The binder covers an exposed strand edge near the N terminus of ribonuclease P protein subunit p14, from jawed vertebrates. Such an edge offers backbone hydrogen bonds to a partner strand, and a row of side chains to whatever lies alongside.

Target sequence: MPAPATTYERIVYKNPSEYHYMKVRLEFQDGGVGLNAAQFKQLLISALKELFGEVDAALPLDVLTYEEKTLSAILRICSSGLVKLWSSLTLLGSYKGKNCAFRVIQVSPFLLALSGNSRELVLN

Starting minibinder, 83 residues: DRRFPFEDARDLELALSAALEIAAARSDDGRLRILSVGRDDRGRPRVTVAFRRDGRPYALVVDVVELLDEDTAVVDIWTFPLN

Structure prediction before any mutation:
Amino acid sequence: MPAPATTYERIVYKNPSEYHYMKVRLEFQDGGVGLNAAQFKQLLISALKELFGEVDAALPLDVLTYEEKTLSAILRICSSGLVKLWSSLTLLGSYKGKNCAFRVIQVSPFLLALSGNSRELVLN
Amino acid sequence: DRRFPFEDARDLELALSAALEIAAARSDDGRLRILSVGRDDRGRPRVTVAFRRDGRPYALVVDVVELLDEDTAVVDIWTFPLN
């Protein structure tokens, strides 16, 4: 068998993903309110409905992880819905009368790409 | 008029996606370690990912050479064994 060797390729990479993944955090201007996972998802759906109305029923949107302490989540959205979701989150400004905003931390066609601190991990 | 808040980082996100997709496809078990995510001296994205194939450790480096559109880029891929 040949010994392993360095290889080089140049390709045109097209994101082939049916889905995109977003890492987001909900931030309140002054103290906030707690949200459980269902409330968090309902907020996302409401933001989409407010901006795009007719699209809300057609967009598959999942909350894959949710951390209540940090109001942080990893979302999955069909790739055709990514722009609409991103726009809706960017424009959201309040929840239950309190000023807030979503911070979109990362977007990727692959879930693993959202582990931004994984470069601190050591190979075994 | 709305703009995507991360258009300036789209090339870096494509580099990361390409590196992770390609390394995962070549790996024994899909276990990957991101060694670095950044830009070179010319501002071009570079992502380095470690993985194992056939029980051997490898690194894969992706450079974005040119962004063609929002989801498409010309990339250079270097794969080399680690000792």
């Amino acid at each position: 068998m040949p010994a392993p060797a360095t290889t080089y390729e140049r390709i045109v990479y097209k994101n082939p993903s049916e889905y995109h993944y977003m890492k987001v955090r909900l931030e309140f201007q002054d103290g906030g309110v707690g949200l459980n996972a269902a409330q968090f998802k309902q907020l996302l759906i409401s933001a989409l409905k407010e901006l795009f109305g007719e699209v809300d029923a057609a967009l598959p949107l999942d909350v894959l992880t949710y951390e209540e302490k940090t109001l942080s989540a990893i979302l999955r959205i069909c790739s055709s819905g990514l722009v609409k979701l991103w726009s809706s989150l960017t424009l959201l400004g309040s929840y239950k009368g309190k000023n807030c905003a979503f911070r979109v931390i990362q977007v990727s066609p692959f879930l693993l790409a959202l582990s931004g601190n994984s470069r601190e991990l050591v190979l075994n | 008029d709305r703009r995507f808040p991360f258009e300036d980082a789209r090339d870096l996100e494509l580099a990361l996606s390409a590196a992770l997709e390609i390394a995962a496809a070549r790996s024994d078990d899909g276990r990957l370690r991101i060694l670095s995510v950044g830009r070179d001296d010319r501002g071009r994205p570079r992502v380095t990912v470690a993985f194992r194939r056939d029980g051997r450790p490898y690194a894969l480096v992706v450079d974005v050479v040119e962004l063609l559109d929002e989801d498409t880029a010309v990339v250079d891929i270097w794969t080399f064994p680690l000792n």

The binder's fourth strand pairs with target T7, E9, I11 and Y13, while its helix rests against target Y13. Binder R26, D71 and D76 form salt bridges with target E9, K14 and R10, respectively.

All structures here are computed, and every effect comes from comparing predictions rather than from measurement. Each design edits the parent sequence, the best so far, and its edits carry forward only if it improves on that parent.

## Design 1: R3 and A73

The R3→P + A73→V edits are predicted to spare affinity for the target. Binder loop position 3 has no stable contact with either side chain. On the fourth strand, V73 keeps the backbone bond to target Y13 and adds side-chain contact, but binder V75 loses that ring as the pose shifts, perhaps cancelling the gain.

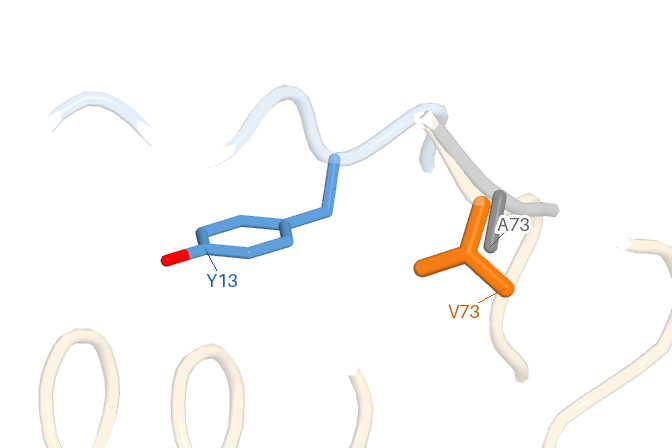
A73→V beside target Y13, with the old side chain gray, the new one orange and the target blue. Here and below, any dashes link polar atoms that lie close in one sampled model; the text counts only contacts that most of the models share.

## Design 2: E13 and V37

For E13→D + V37→I, predicted affinity shows no departure from the parent sequence. Neither original residue engages the target consistently. In a shifted pose, D13 on the binder helix hydrogen-bonds to the backbone of target L111 and L112, and I37 on the first strand grazes target S115, without evident benefit.

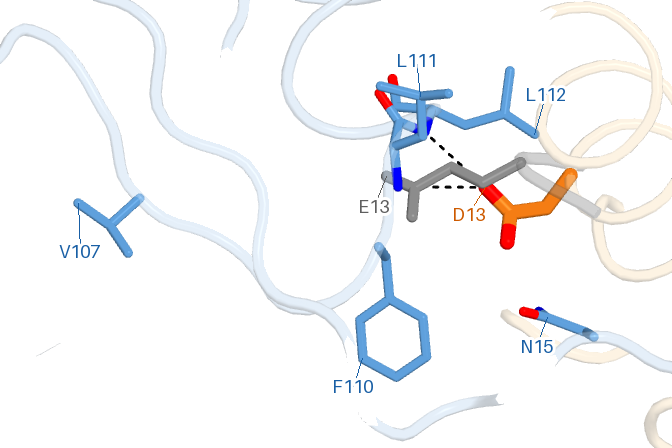
E13→D near target F110, L111 and L112.

## Design 3: E21 and R26

In the computational screen, E21→F + R26→K is predicted to leave binding unchanged. On the binder helix, F21 gives up glutamate's hydrogen bond to target Y13 and reaches target H20, L82 and W86, plausibly an even exchange of polar for nonpolar contact. K26 retains the positive charge and the bridge to target E9.

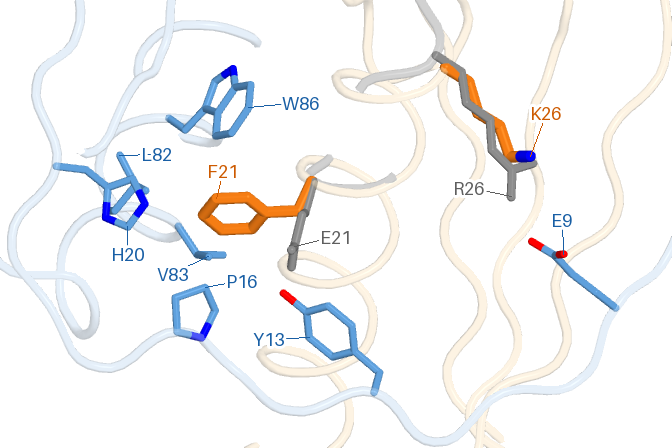
E21→F + R26→K among target E9, Y13, H20, L82 and W86.

## Design 4: E21 and L32

Should the binder carry E21→D + L32→I, its affinity is expected to hold steady. The shorter acid still hydrogen-bonds to target Y13, trading contact with target P16 and F110 for a salt bridge to target R76. Binder position 32, previously free on the first strand, only brushes target L64.

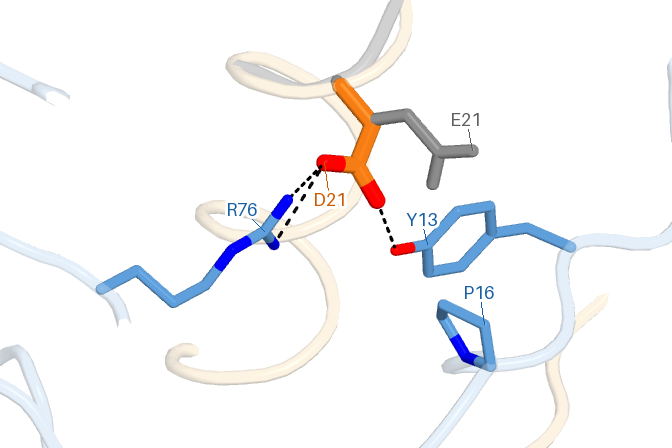
E21→D with target Y13, P16 and R76.

## Design 5: F6 and D76

Set against the parent sequence, F6→Q + D76→E is indistinguishable in modelled binding. Binder loop position 6 stays unengaged. On the fourth strand, E76 preserves the hydrogen bond to target Y8 and the bridge to target R10, suggesting that either acid can serve.

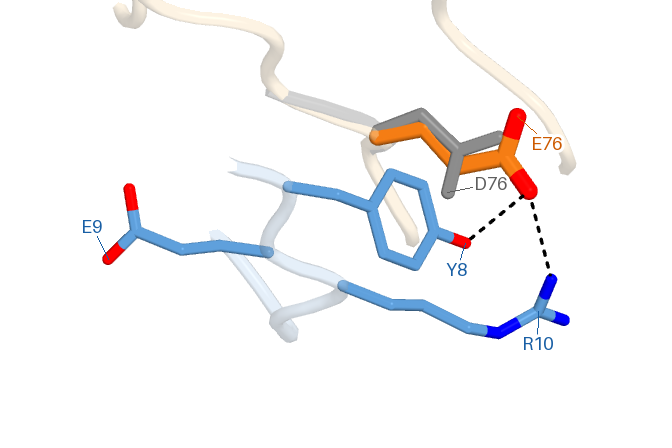
D76→E beside target Y8, E9 and R10.

## Design 6: E13 and R56

Here E13→W + R56→V keeps predicted binding steady. Despite its size, the tryptophan finds no lasting partner, like the glutamate before it. On the binder's third strand, valine gives up arginine's contact with target P4 at no apparent cost.

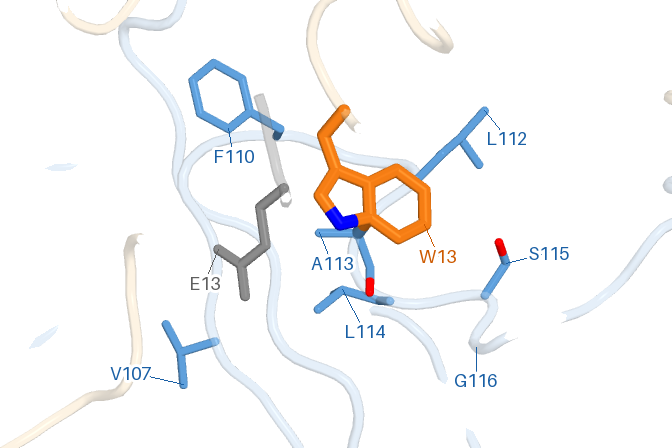
E13→W in the vicinity of target F110, L112 and L114.

## Design 7: V37

The V37→I edit alone is predicted to spare affinity. Neither side chain holds a contact with the target in these poses, so the extra methyl group presumably has nothing to bury against.

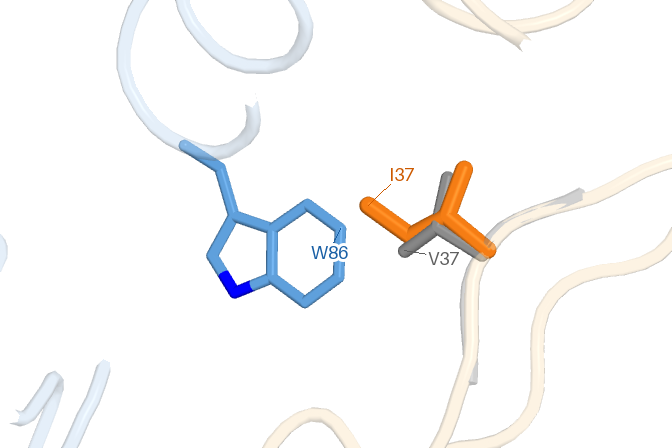
V37→I shown with target W86.

## Design 8: F4 and V74

For F4→V + V74→I, computed affinity stays level with the parent sequence. Removing the ring at binder loop position 4 forfeits only a glancing contact with target W86. On the fourth strand, I74 lies against target R10, as valine does.

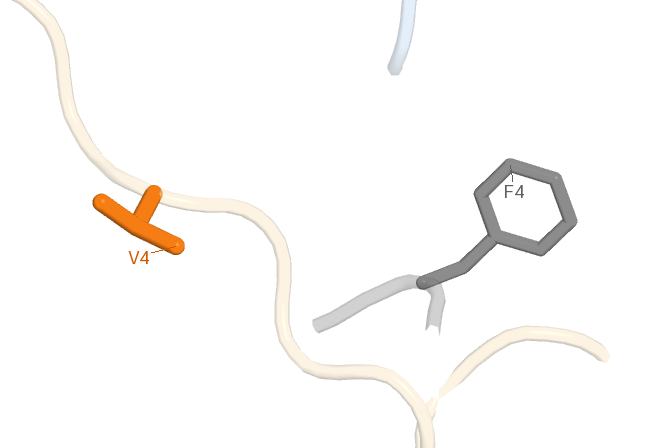
F4→V, with no target residue close enough to draw.

## Design 9: V74

In the screen, V74→I by itself is predicted to leave binding unchanged. Both residues are β-branched, which suits a strand, and both meet target R10. The larger one gains no new partner.

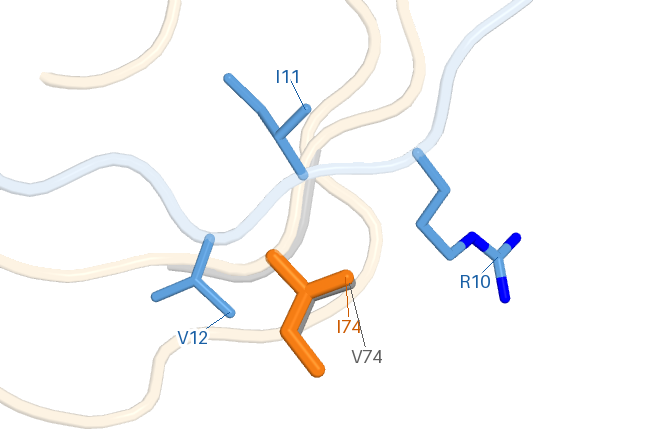
V74→I opposite target R10, I11 and V12.

## Design 10: R33

Should the binder carry R33→N, its affinity is expected to stay about the same. Arginine at this first-strand position has no persistent partner and asparagine merely skims target L64, so the charge appears dispensable here.

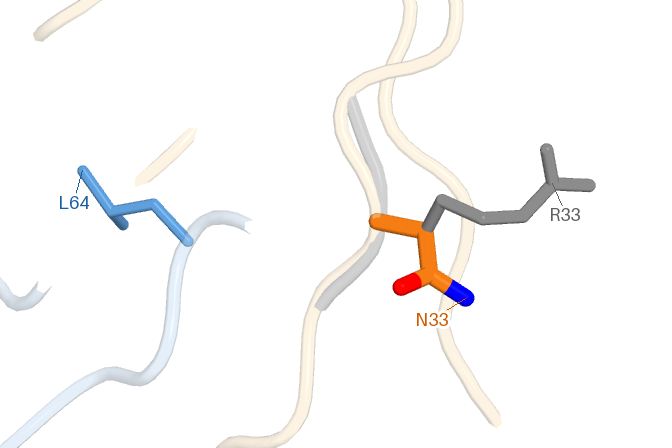
R33→N near target L64.

## Design 11: P81

Set against the parent sequence, P81→F is superior in predicted binding, and the edit carries forward. Proline at the end of the fourth strand rests on target P4 and A5, whereas phenylalanine only grazes target A3 and T6, so local contacts do not explain the gain.

The accompanying change of pose may matter more. Binder R56 and Y58 leave target P4, while binder R10 and E13 reach target F110 and binder L12 meets target L112.

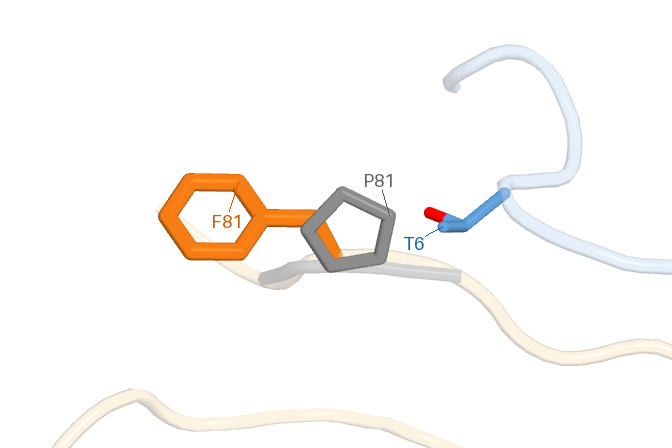
P81→F beside target T6.

## Design 12: E13

Here E13→D lowers predicted binding. In the new parent, binder E13 lies against target F110, L111 and L112 and hydrogen-bonds to the backbone of both leucines. Aspartate keeps those bonds but loses the packing against L111, and binder R10 leaves target F110. Length may matter now that the glutamate is engaged, as it is not in the parent of design 2.

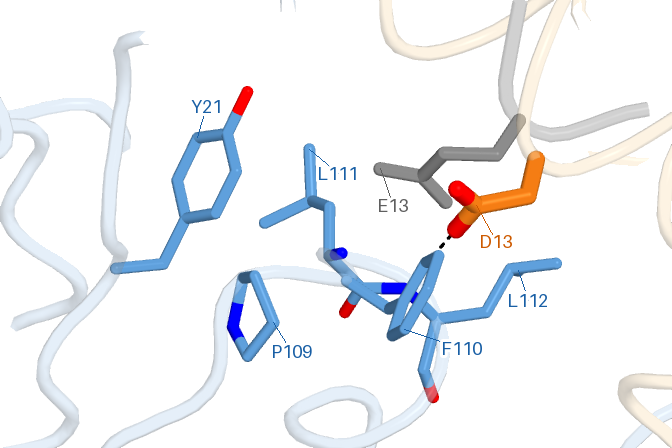
E13→D against target F110, L111 and L112.

## Design 13: A73 and V75

The A73→V + V75→I edits are predicted to compromise affinity. Both strand residues keep their backbone bonds, I75 still meets target I11 and Y13, and V73 adds contact with Y13. However, binder L14 loses that ring and binder R10 loses target F110. Two enlarged neighbours may crowd the tyrosine, though neither edit is isolated.

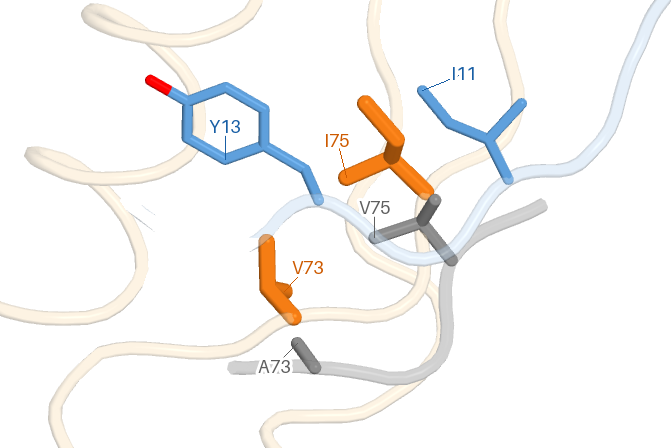
A73→V + V75→I beside target I11 and Y13.

## Design 14: R31

For R31→V, predicted affinity shows no departure from the parent sequence. This binder loop residue exchanges target V122 for K41, and binder G30 moves its backbone bond from target L123 to V63. One set of loop contacts seems to substitute for the other.

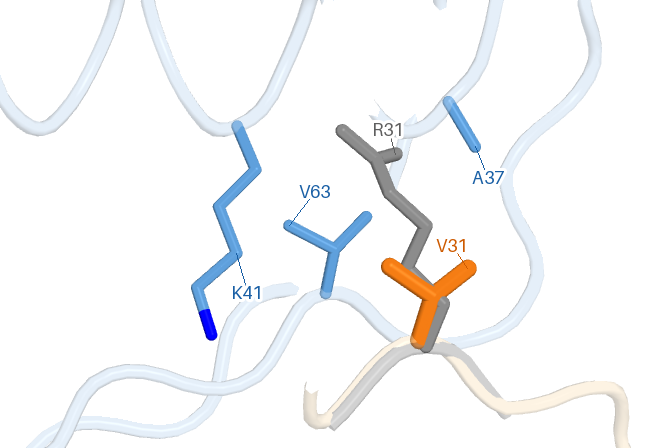
R31→V with target A37, K41 and V63.

## Design 15: S17 and A73

In the screen, S17→P + A73→V is predicted to strengthen binding greatly, and both edits carry forward. On the binder helix, serine's hydrogen bond to target Y13 gives way to a proline ring seated against target S79 and L82. Binder V73 adds side-chain contact with target Y13 to its backbone bond.

The pose also changes: binder L12 moves from target L112 to V83, binder F4 reaches target L51, and binder E13 leaves target F110. Burial of this largely nonpolar helical surface may explain the gain. Earlier designs containing A73→V bring no improvement, but proline is never tried alone, so the credit belongs to the pair.

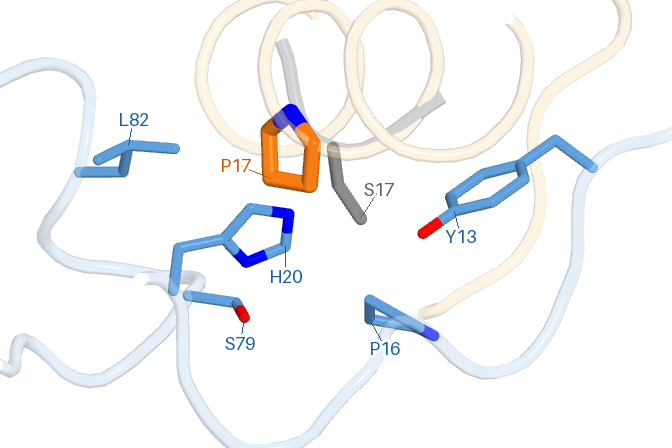
S17→P among target Y13, S79 and L82.

## Design 16: E13 and V37 revisited

Should this parent carry E13→D + V37→I, its affinity is expected to fall. Binder D13 loses a faint contact with target K84, while position 37 meets target W86 with either side chain. These small differences do not settle the cause. Position 37 is now in the interface, however, and may accept extra bulk less readily than in designs 2 and 7.

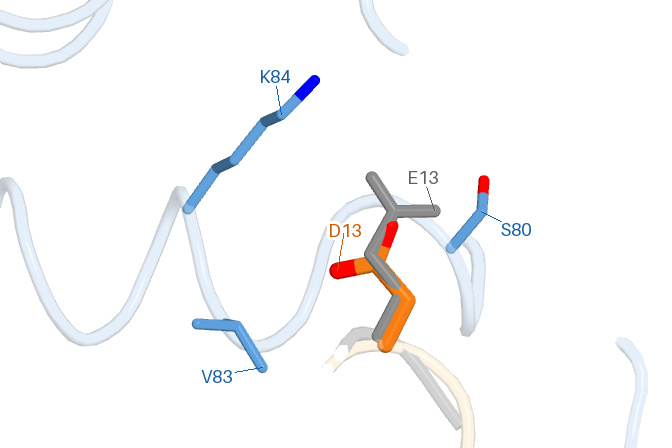
E13→D near target S80, V83 and K84.

## Design 17: E13 and R31

Here E13→D + R31→V sharply lowers predicted binding. Binder position 13 loses its light contacts, and valine fails to replace arginine against target Q106 and A113. As the pose shifts, binder F4, L12 and L14 also lose target L51, V83 and P16, respectively. The long arginine, replaceable in design 14, may help hold the newer pose, but its effect cannot be separated from that of E13→D.

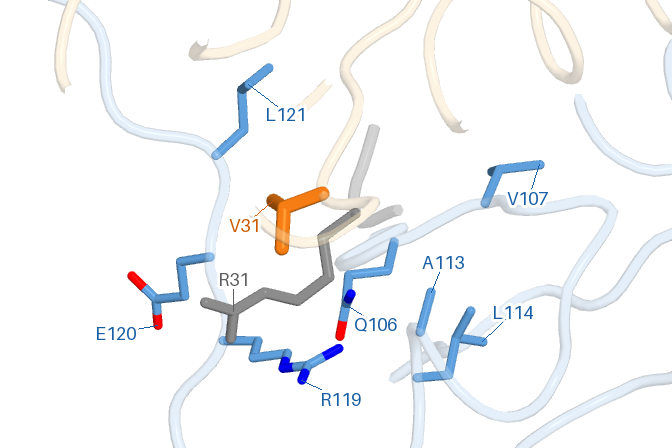
R31→V near target Q106, V107 and A113.

## What the target wants

The best overall is design 15, which carries S17→P + A73→V + P81→F. It has a confidently modelled interface and is predicted to bind far better than the starting design.

Final sequence: DRRFPFEDARDLELALPAALEIAAARSDDGRLRILSVGRDDRGRPRVTVAFRRDGRPYALVVDVVELLDEDTVVVDIWTFFLN

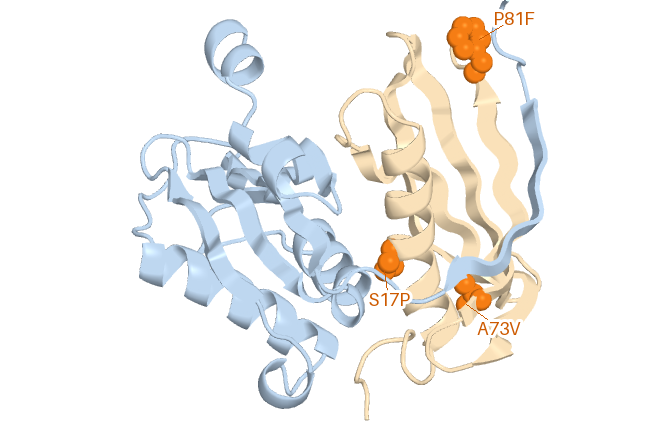
The final complex, with the target pale blue, the binder pale orange and the changed side chains as orange spheres.

The predictions favor a binder that pairs with the target's strand edge and also covers the nearby helical surface. Binder V73, V75, I77, T79 and F81 supply backbone bonds running from target Y13 to A5. Along this strand, position 74 accepts valine or isoleucine, and position 76 accepts either acid opposite target Y8 and R10. On the helix, arginine or lysine at position 26 complements target E9, and E21 hydrogen-bonds to target Y13 and S17.

The second surface favors nonpolar side chains. With P17 and V73 present together, binder F4 and F6 share target F52, while binder L12, L16, P17 and L20 cover target L82 and V83. Binder I34 and V37 meet target W86, and binder R31 extends to target Q106 and A113.

The predictions disfavor shortening binder E13 once it touches the target, whether alone or with V37→I or R31→V, and they disfavor enlarging positions 73 and 75 together. Tolerance appears to depend on the pose, so early neutral results at binder F4 and F6 give no assurance that those rings can be removed from the final design.